The target is an acetyltransferase (GNAT) family protein from Paracoccus.

Target sequence: MIRLQPIGHKDRDRVNHIAVLPEQEPFCGSIAQHFDDPRPNFDFHVVLRDDQPVGFFKIDRDYRAEYPFALPDELGLRGVMIDRREQGKGTGKAAMAALLPYLSQQYPQASSVALTVNEVNPLARAVYLAAGFIDTGEMFHGGRISAQHIMRLALKG

Starting minibinder sequence: MSERRRERMKVLGLMLGMRRVLARSIKEGNLDDWSLEELREIERSAERAYDRMLREYADDPELVEEIKRNRRHVLRRIRKAIRKKERQ

Every structure here is a computed model, and every statement about binding is a prediction drawn from the modelled interface, not a measurement.

## Mutant 1: V21Y

The swap V21Y, in the binder's first helix, is predicted to be tolerated, ranking about level with the starting design. Valine rests against target Gln24, whereas the larger tyrosine reaches Gln87, Gly88 and Leu123. Meanwhile, binder Leu14 loses contact with target Pro26 and Ile145, so gains and losses may cancel. Val21 stays.

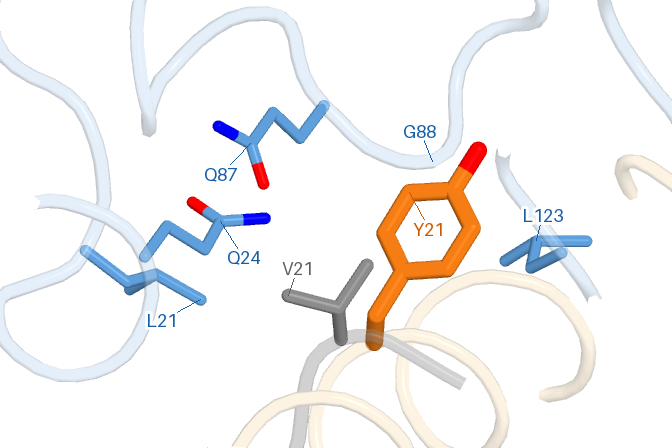
V21Y near target Leu21, Gln24, Gln87, Gly88 and Leu123, with the old side chain in gray, the new one in orange and target residues in blue. Throughout, dashed lines are the polar contacts of just the one model drawn; the text goes by what most predictions agree on, which may be fewer bonds.

## Mutant 2: Y57H

With Y57H, in the binder's second helix, predicted binding is essentially unchanged. Tyrosine only grazes target Ile145, and histidine makes no lasting contact, which suggests that the position contributes little. The swap is not kept.

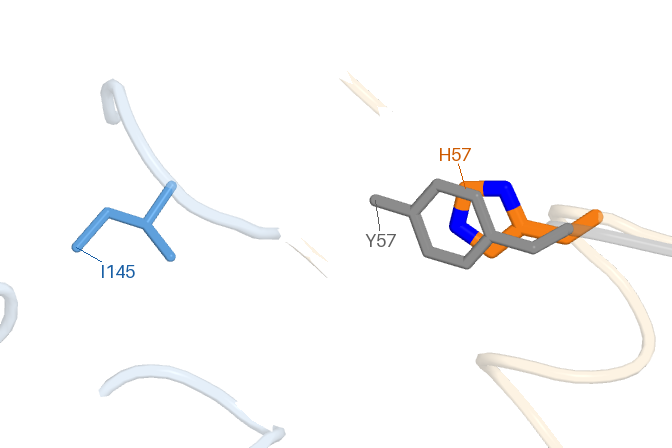
Y57H shown with target Ile145.

## Mutant 3: S45F

The S45F mutant is predicted to bind more weakly than the starting design. The small serine in the second helix brushes target Pro122 and Arg125, while phenylalanine lies against both and also reaches Glu119 and His149. The added contacts do not explain the loss, although a bulky nonpolar ring may sit poorly among charged neighbours. Ser45 stays.

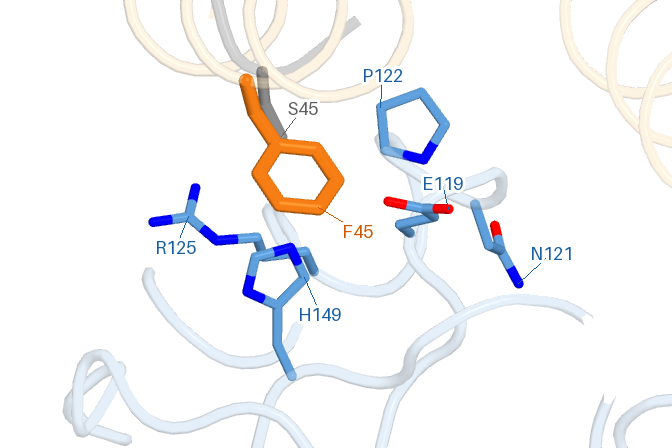
S45F among target Glu119, Asn121, Pro122, Arg125 and His149.

## Mutant 4: E38R

E38R comes out behind in the prediction. Glu38, in the binder's second helix, forms a salt bridge with target Lys93. Arginine, being positive like lysine, cannot do so and settles against target Ala130, while binder Trp34 also loses touch with Lys93. The broken charge pair is the likely cost, and the glutamate is retained.

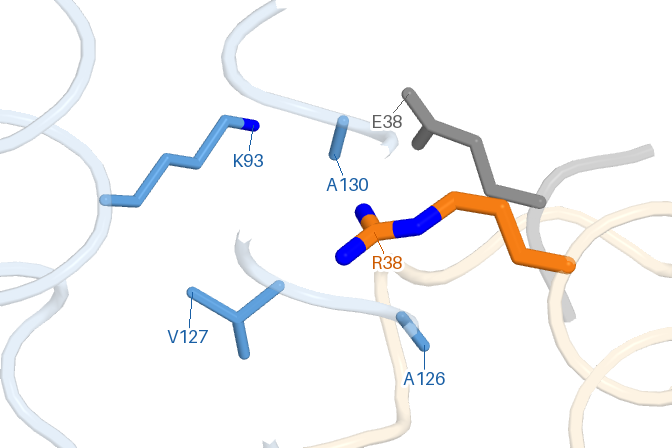
E38R with target Lys93, Ala126, Val127 and Ala130.

## Mutant 5: N30R

N30R, in the loop between the binder's helices, is predicted to bind far more tightly. Asparagine touches target Gly88 and hydrogen-bonds to the backbone of Gly90. Arginine gives up that bond and lays its long side chain against Gln87 and Gly88.

The first helix changes its contacts too. Binder Val11 meets target Ile145, Met15 meets Val120, and Arg19 hydrogen-bonds to the Val120 backbone. In exchange, binder Leu14 leaves target Phe27, and Arg20 loses its salt bridge with Glu23. The gain may owe as much to this wider adjustment as to the arginine's own contacts. This mutant becomes the best design so far.

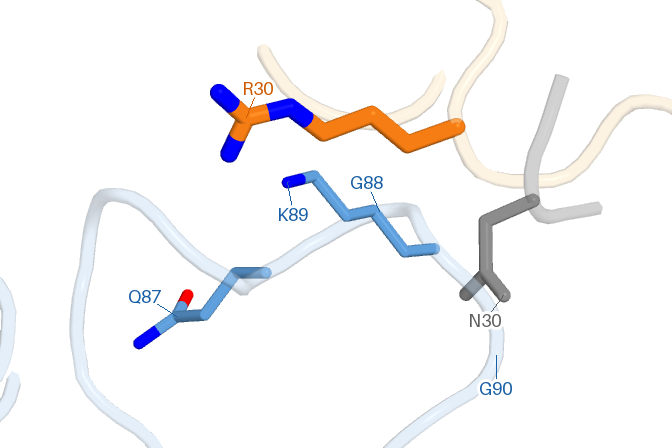
N30R beside target Gln87, Gly88, Lys89 and Gly90.

## Mutant 6: L14Q and M15Q

Together, L14Q and M15Q in the first helix are predicted to be advantageous. Binder Gln14 keeps leucine's contacts with target Pro26 and Ile145 and adds a hydrogen bond to Arg144. Binder Gln15 keeps methionine's contact with target Val120, and also touches Ile145 and hydrogen-bonds to its backbone.

Glutamine seems to suit this mixed surface because its carbon stem can cover nonpolar groups while its amide tip finds a polar partner. The credit belongs to the pair, and both swaps join N30R in the best design so far.

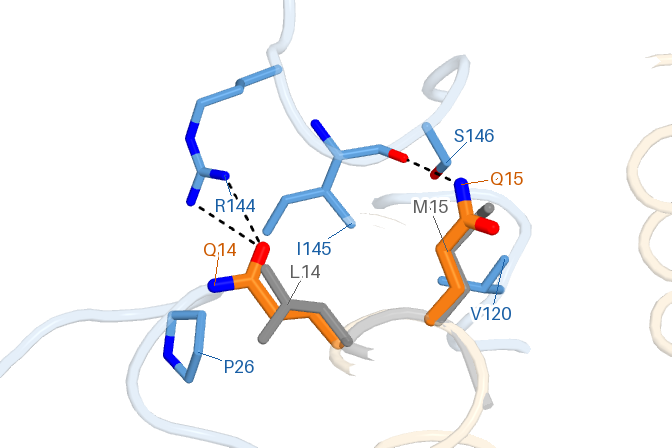
L14Q and M15Q with target Pro26, Val120, Arg144, Ile145 and Ser146.

## Mutant 7: R24K

R24K makes little difference to predicted binding. In the best design so far, Arg24 of the binder's first helix forms a salt bridge with target Glu23. Lysine keeps the positive charge but only skims target Leu21, so this particular bridge appears dispensable. The swap is not carried forward.

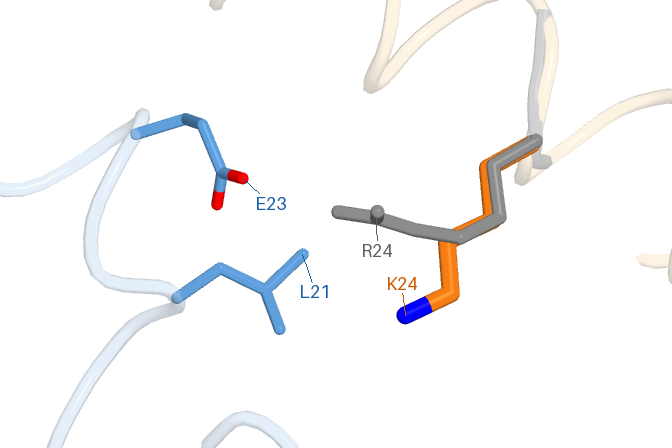
R24K near target Leu21 and Glu23.

## Mutant 8: V11I

The prediction puts V11I about level with the best design so far. Both branched, nonpolar side chains lean from the first helix onto target Ile145, and isoleucine's extra carbon finds no new partner. Val11 remains.

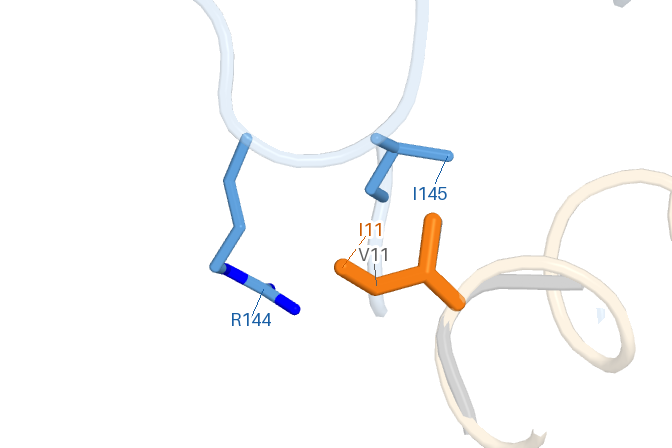
V11I beside target Arg144 and Ile145.

## Mutant 9: E38I

E38I is predicted to be damaging. Isoleucine forfeits the salt bridge with target Lys93 and makes only glancing contact with Ala126. Since a neutral side chain and a positive one both fall behind here, the common cause is probably the missing negative charge. Glu38 stays.

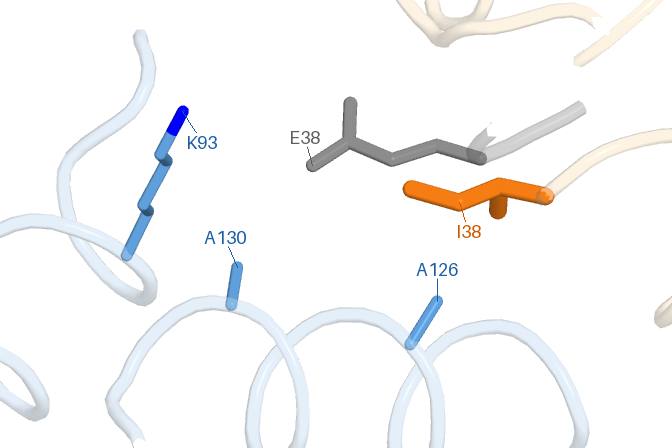
E38I with target Lys93, Ala126 and Ala130.

## Mutant 10: M18T and V21T

The mutant carrying M18T and V21T is predicted to bind much worse. In the first helix, binder Met18 spans target Gln24, Phe27, Val120 and Asn121, but the shorter threonine keeps only Phe27 and Asn121. At binder position 21, threonine trades valine's present contacts with target Leu21 and Glu23 for Gln24. The hydrogen bond from binder Gln14 to target Arg144 also disappears.

Thinner nonpolar coverage is a plausible cause, though the two swaps cannot be judged separately. Neither is kept.

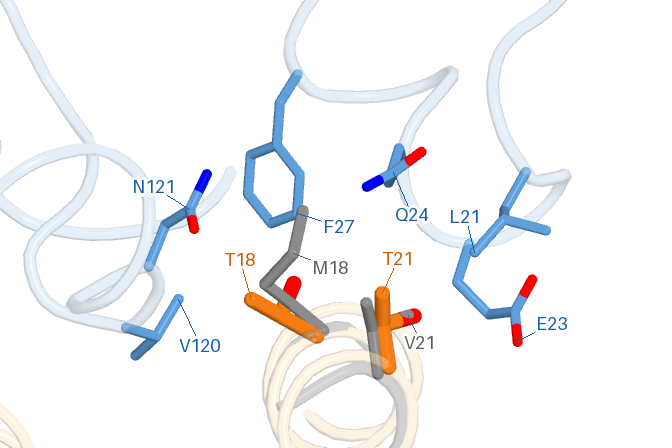
M18T and V21T with target Leu21, Glu23, Gln24, Phe27, Val120 and Asn121.

## Mutant 11: V21F

V21F comes out far behind in the prediction. Phenylalanine retains valine's contacts with target Leu21 and Glu23 and adds Gln24 and Leu123, so the contacts alone do not account for the drop. Size is not a sufficient explanation either, since tyrosine was tolerated in the starting design. Its hydroxyl, or the different surroundings before the later swaps, may matter. Val21 is retained.

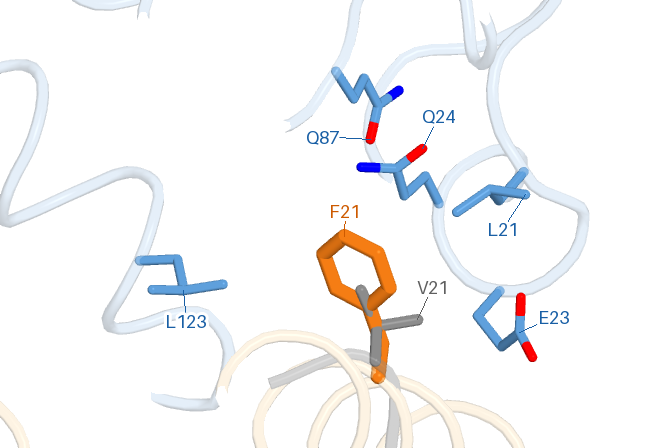
V21F among target Leu21, Glu23, Gln24, Gln87 and Leu123.

## Mutant 12: Q15M and R52K

Combining Q15M with R52K is predicted to weaken binding. Back at binder position 15, methionine touches target Val120 but loses both the contact with Ile145 and the hydrogen bond to its backbone. Binder Gln14 also lets go of target Arg144. In the second helix, Lys52 preserves arginine's contact and salt bridge with target Glu119.

The lost bonds point toward Q15M, although an effect of R52K cannot be excluded. Both swaps are dropped.

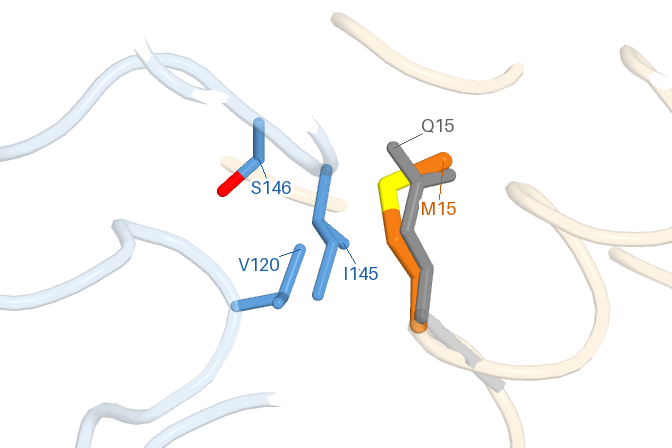
Q15M with target Val120, Ile145 and Ser146.

## Mutant 13: Q14D

Q14D is predicted to be tolerated, with no clear gain. Aspartate still touches target Pro26 and Ile145, and it turns the hydrogen bond with Arg144 into a salt bridge. A neutral amide and an acid seem to serve that arginine about equally, perhaps because a charged group costs more to draw out of water. Gln14 stays.

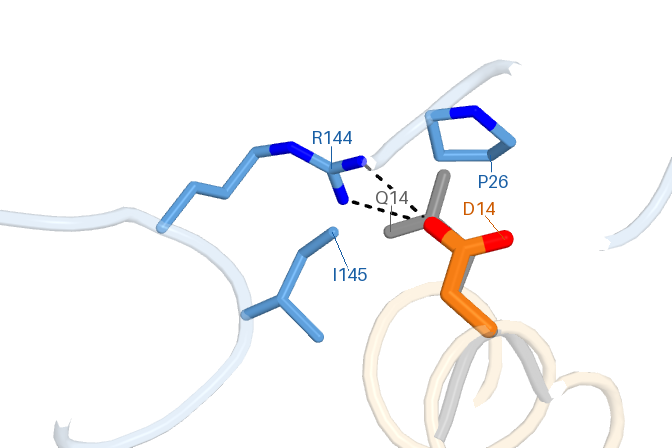
Q14D beside target Pro26, Arg144 and Ile145.

## Mutant 14: E7Q and E41K

With E7Q and E41K, the binder is predicted to bind worse. Glu7, in the first helix, has only slight contact with target Arg144, and glutamine has no stable partner. Glu41, in the second helix, forms a salt bridge with target Arg125, whereas lysine just brushes Leu129.

The lost bridge is the likelier cause, but both swaps remove negative charge near a target arginine and neither is tested alone. Both glutamates remain.

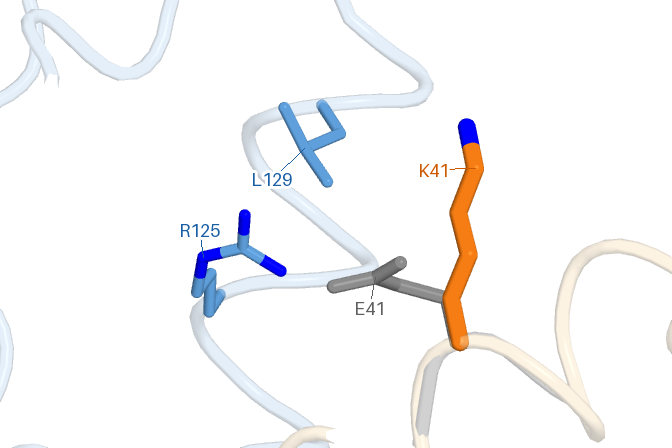
E41K with target Arg125 and Leu129.

## Mutant 15: V11Y and W34M

The pairing of V11Y and W34M is predicted to be severely damaging. Binder Tyr11 keeps valine's contact with target Ile145 and adds Arg144. In the binder's loop, the broad ring of Trp34 covers target Lys93, Leu123, Ala126 and Val127, while methionine only grazes Leu123 and Ala126.

The binder shifts on the target, and its Gln14, Glu38 and Ile42 lose their links to target Arg144, Lys93 and Ala126, respectively. Tryptophan may act as an anchor, though the bulkier tyrosine could also drive the movement. Neither swap is adopted.

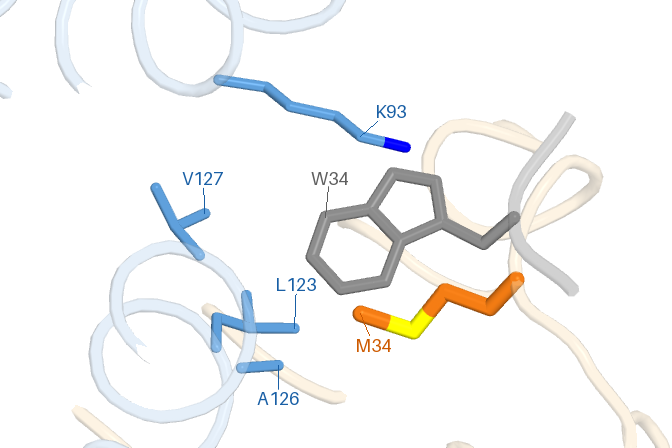
W34M with target Lys93, Leu123, Ala126 and Val127.

## Mutant 16: R24F and M53E

R24F with M53E is predicted to bind far more weakly. Before the swaps, binder Arg24 pairs with target Glu23, and Met53 in the second helix lightly touches target Val120. Afterwards the model cannot place the binder reliably, so there are no new contacts to interpret.

The bridge alone is an unlikely explanation, since R24K loses it with little predicted effect. A nonpolar ring near an acid, a charge near a valine, or both could be responsible. Both swaps are discarded.

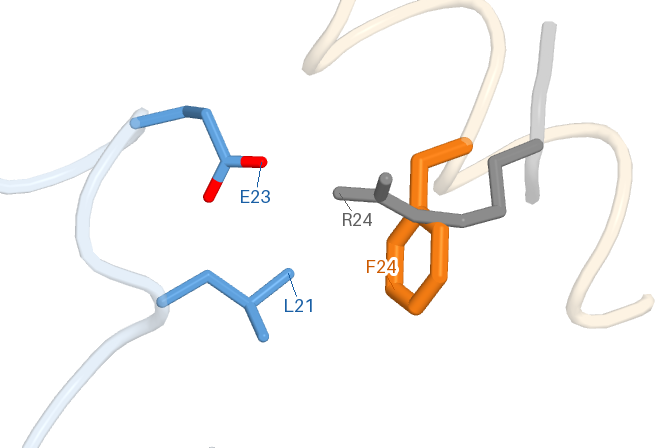
R24F shown with target Leu21 and Glu23.

## Mutant 17: R19M

R19M comes out ahead in the prediction. Arg19, in the binder's first helix, touches target Val120 and hydrogen-bonds to its backbone. Methionine gives up the bond but lies across both Val120 and Pro122, a nonpolar patch that probably suits an uncharged, flexible side chain.

In the second helix, binder Glu41 gains contact with target Leu129, Ser45 with Pro122 and Arg52 with Ala147, while Ile42 leaves Pro122. The swap is carried into the best design so far.

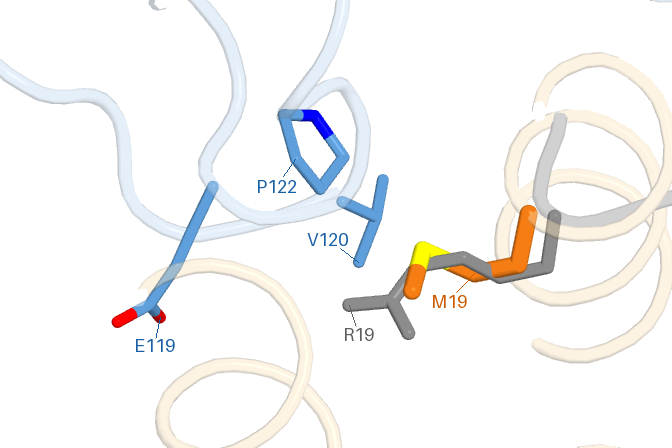
R19M beside target Glu119, Val120 and Pro122.

## Mutant 18: L31M

L31M leaves predicted binding about where it was. From the binder's loop, leucine and methionine both rest on target Leu123, which appears to accept either nonpolar shape. Leu31 stays.

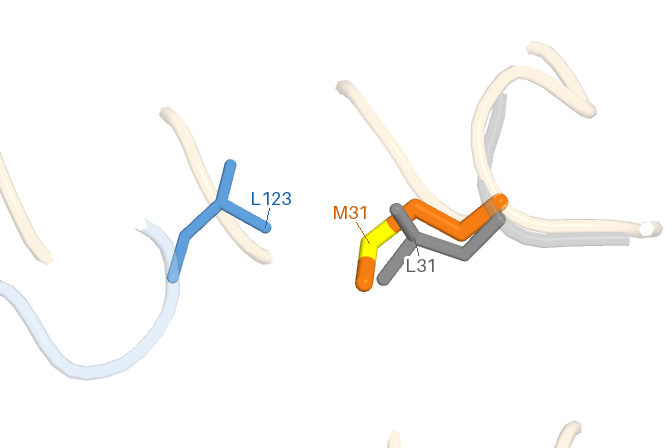
L31M with target Leu123.

## The resulting design

The best design overall is mutant 17, which carries L14Q, M15Q, R19M and N30R. It is predicted to bind far more tightly than the starting design, and its interface is modelled with confidence.

Final sequence: MSERRRERMKVLGQQLGMMRVLARSIKEGRLDDWSLEELREIERSAERAYDRMLREYADDPELVEEIKRNRRHVLRRIRKAIRKKERQ

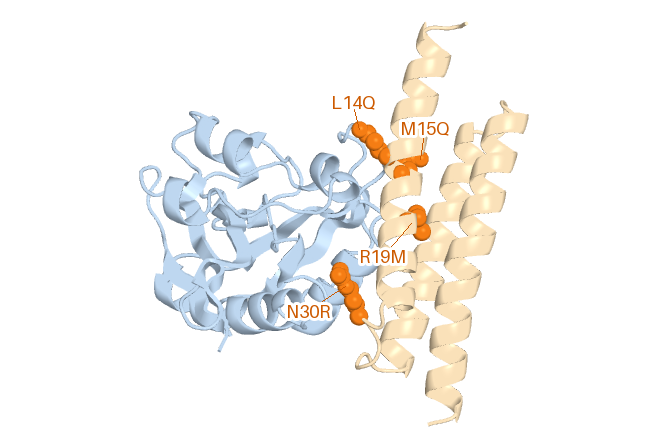
The whole final complex, with the target in pale blue, the binder in pale orange and side chains that differ from the start as orange spheres.

## What this target wants from a binder

The predictions favor nonpolar coverage of the target's stretch from Val120 to Val127. Binder Met19 covers Val120 and Pro122, with support from Leu22, Leu31, Ile42 and Met53. The long Met18 reaches target Phe27, and the broad Trp34 spans Lys93, Leu123, Ala126 and Val127, although both were changed only in double mutants.

Around that surface, the predictions favor matched polar partners. Binder position 30 does best with arginine against target Gln87 and Gly88. Position 14 suits glutamine or aspartate facing target Arg144, and position 15 a glutamine that can bond to the Ile145 backbone. Position 38 calls for an acid opposite target Lys93, and position 41 probably for another opposite Arg125. Binder Arg52 supplies a positive partner for target Glu119. There is some latitude at binder positions 11 (valine or isoleucine), 24 (arginine or lysine), 31 (leucine or methionine) and 57 (tyrosine or histidine).

The predictions argue against removing those acids and against phenylalanine at binder position 21 or 45, where more contacts come with weaker predicted binding. With less certainty, they also discourage shrinking Met18 or Trp34, and combining an aromatic ring at position 24 with an acid at position 53.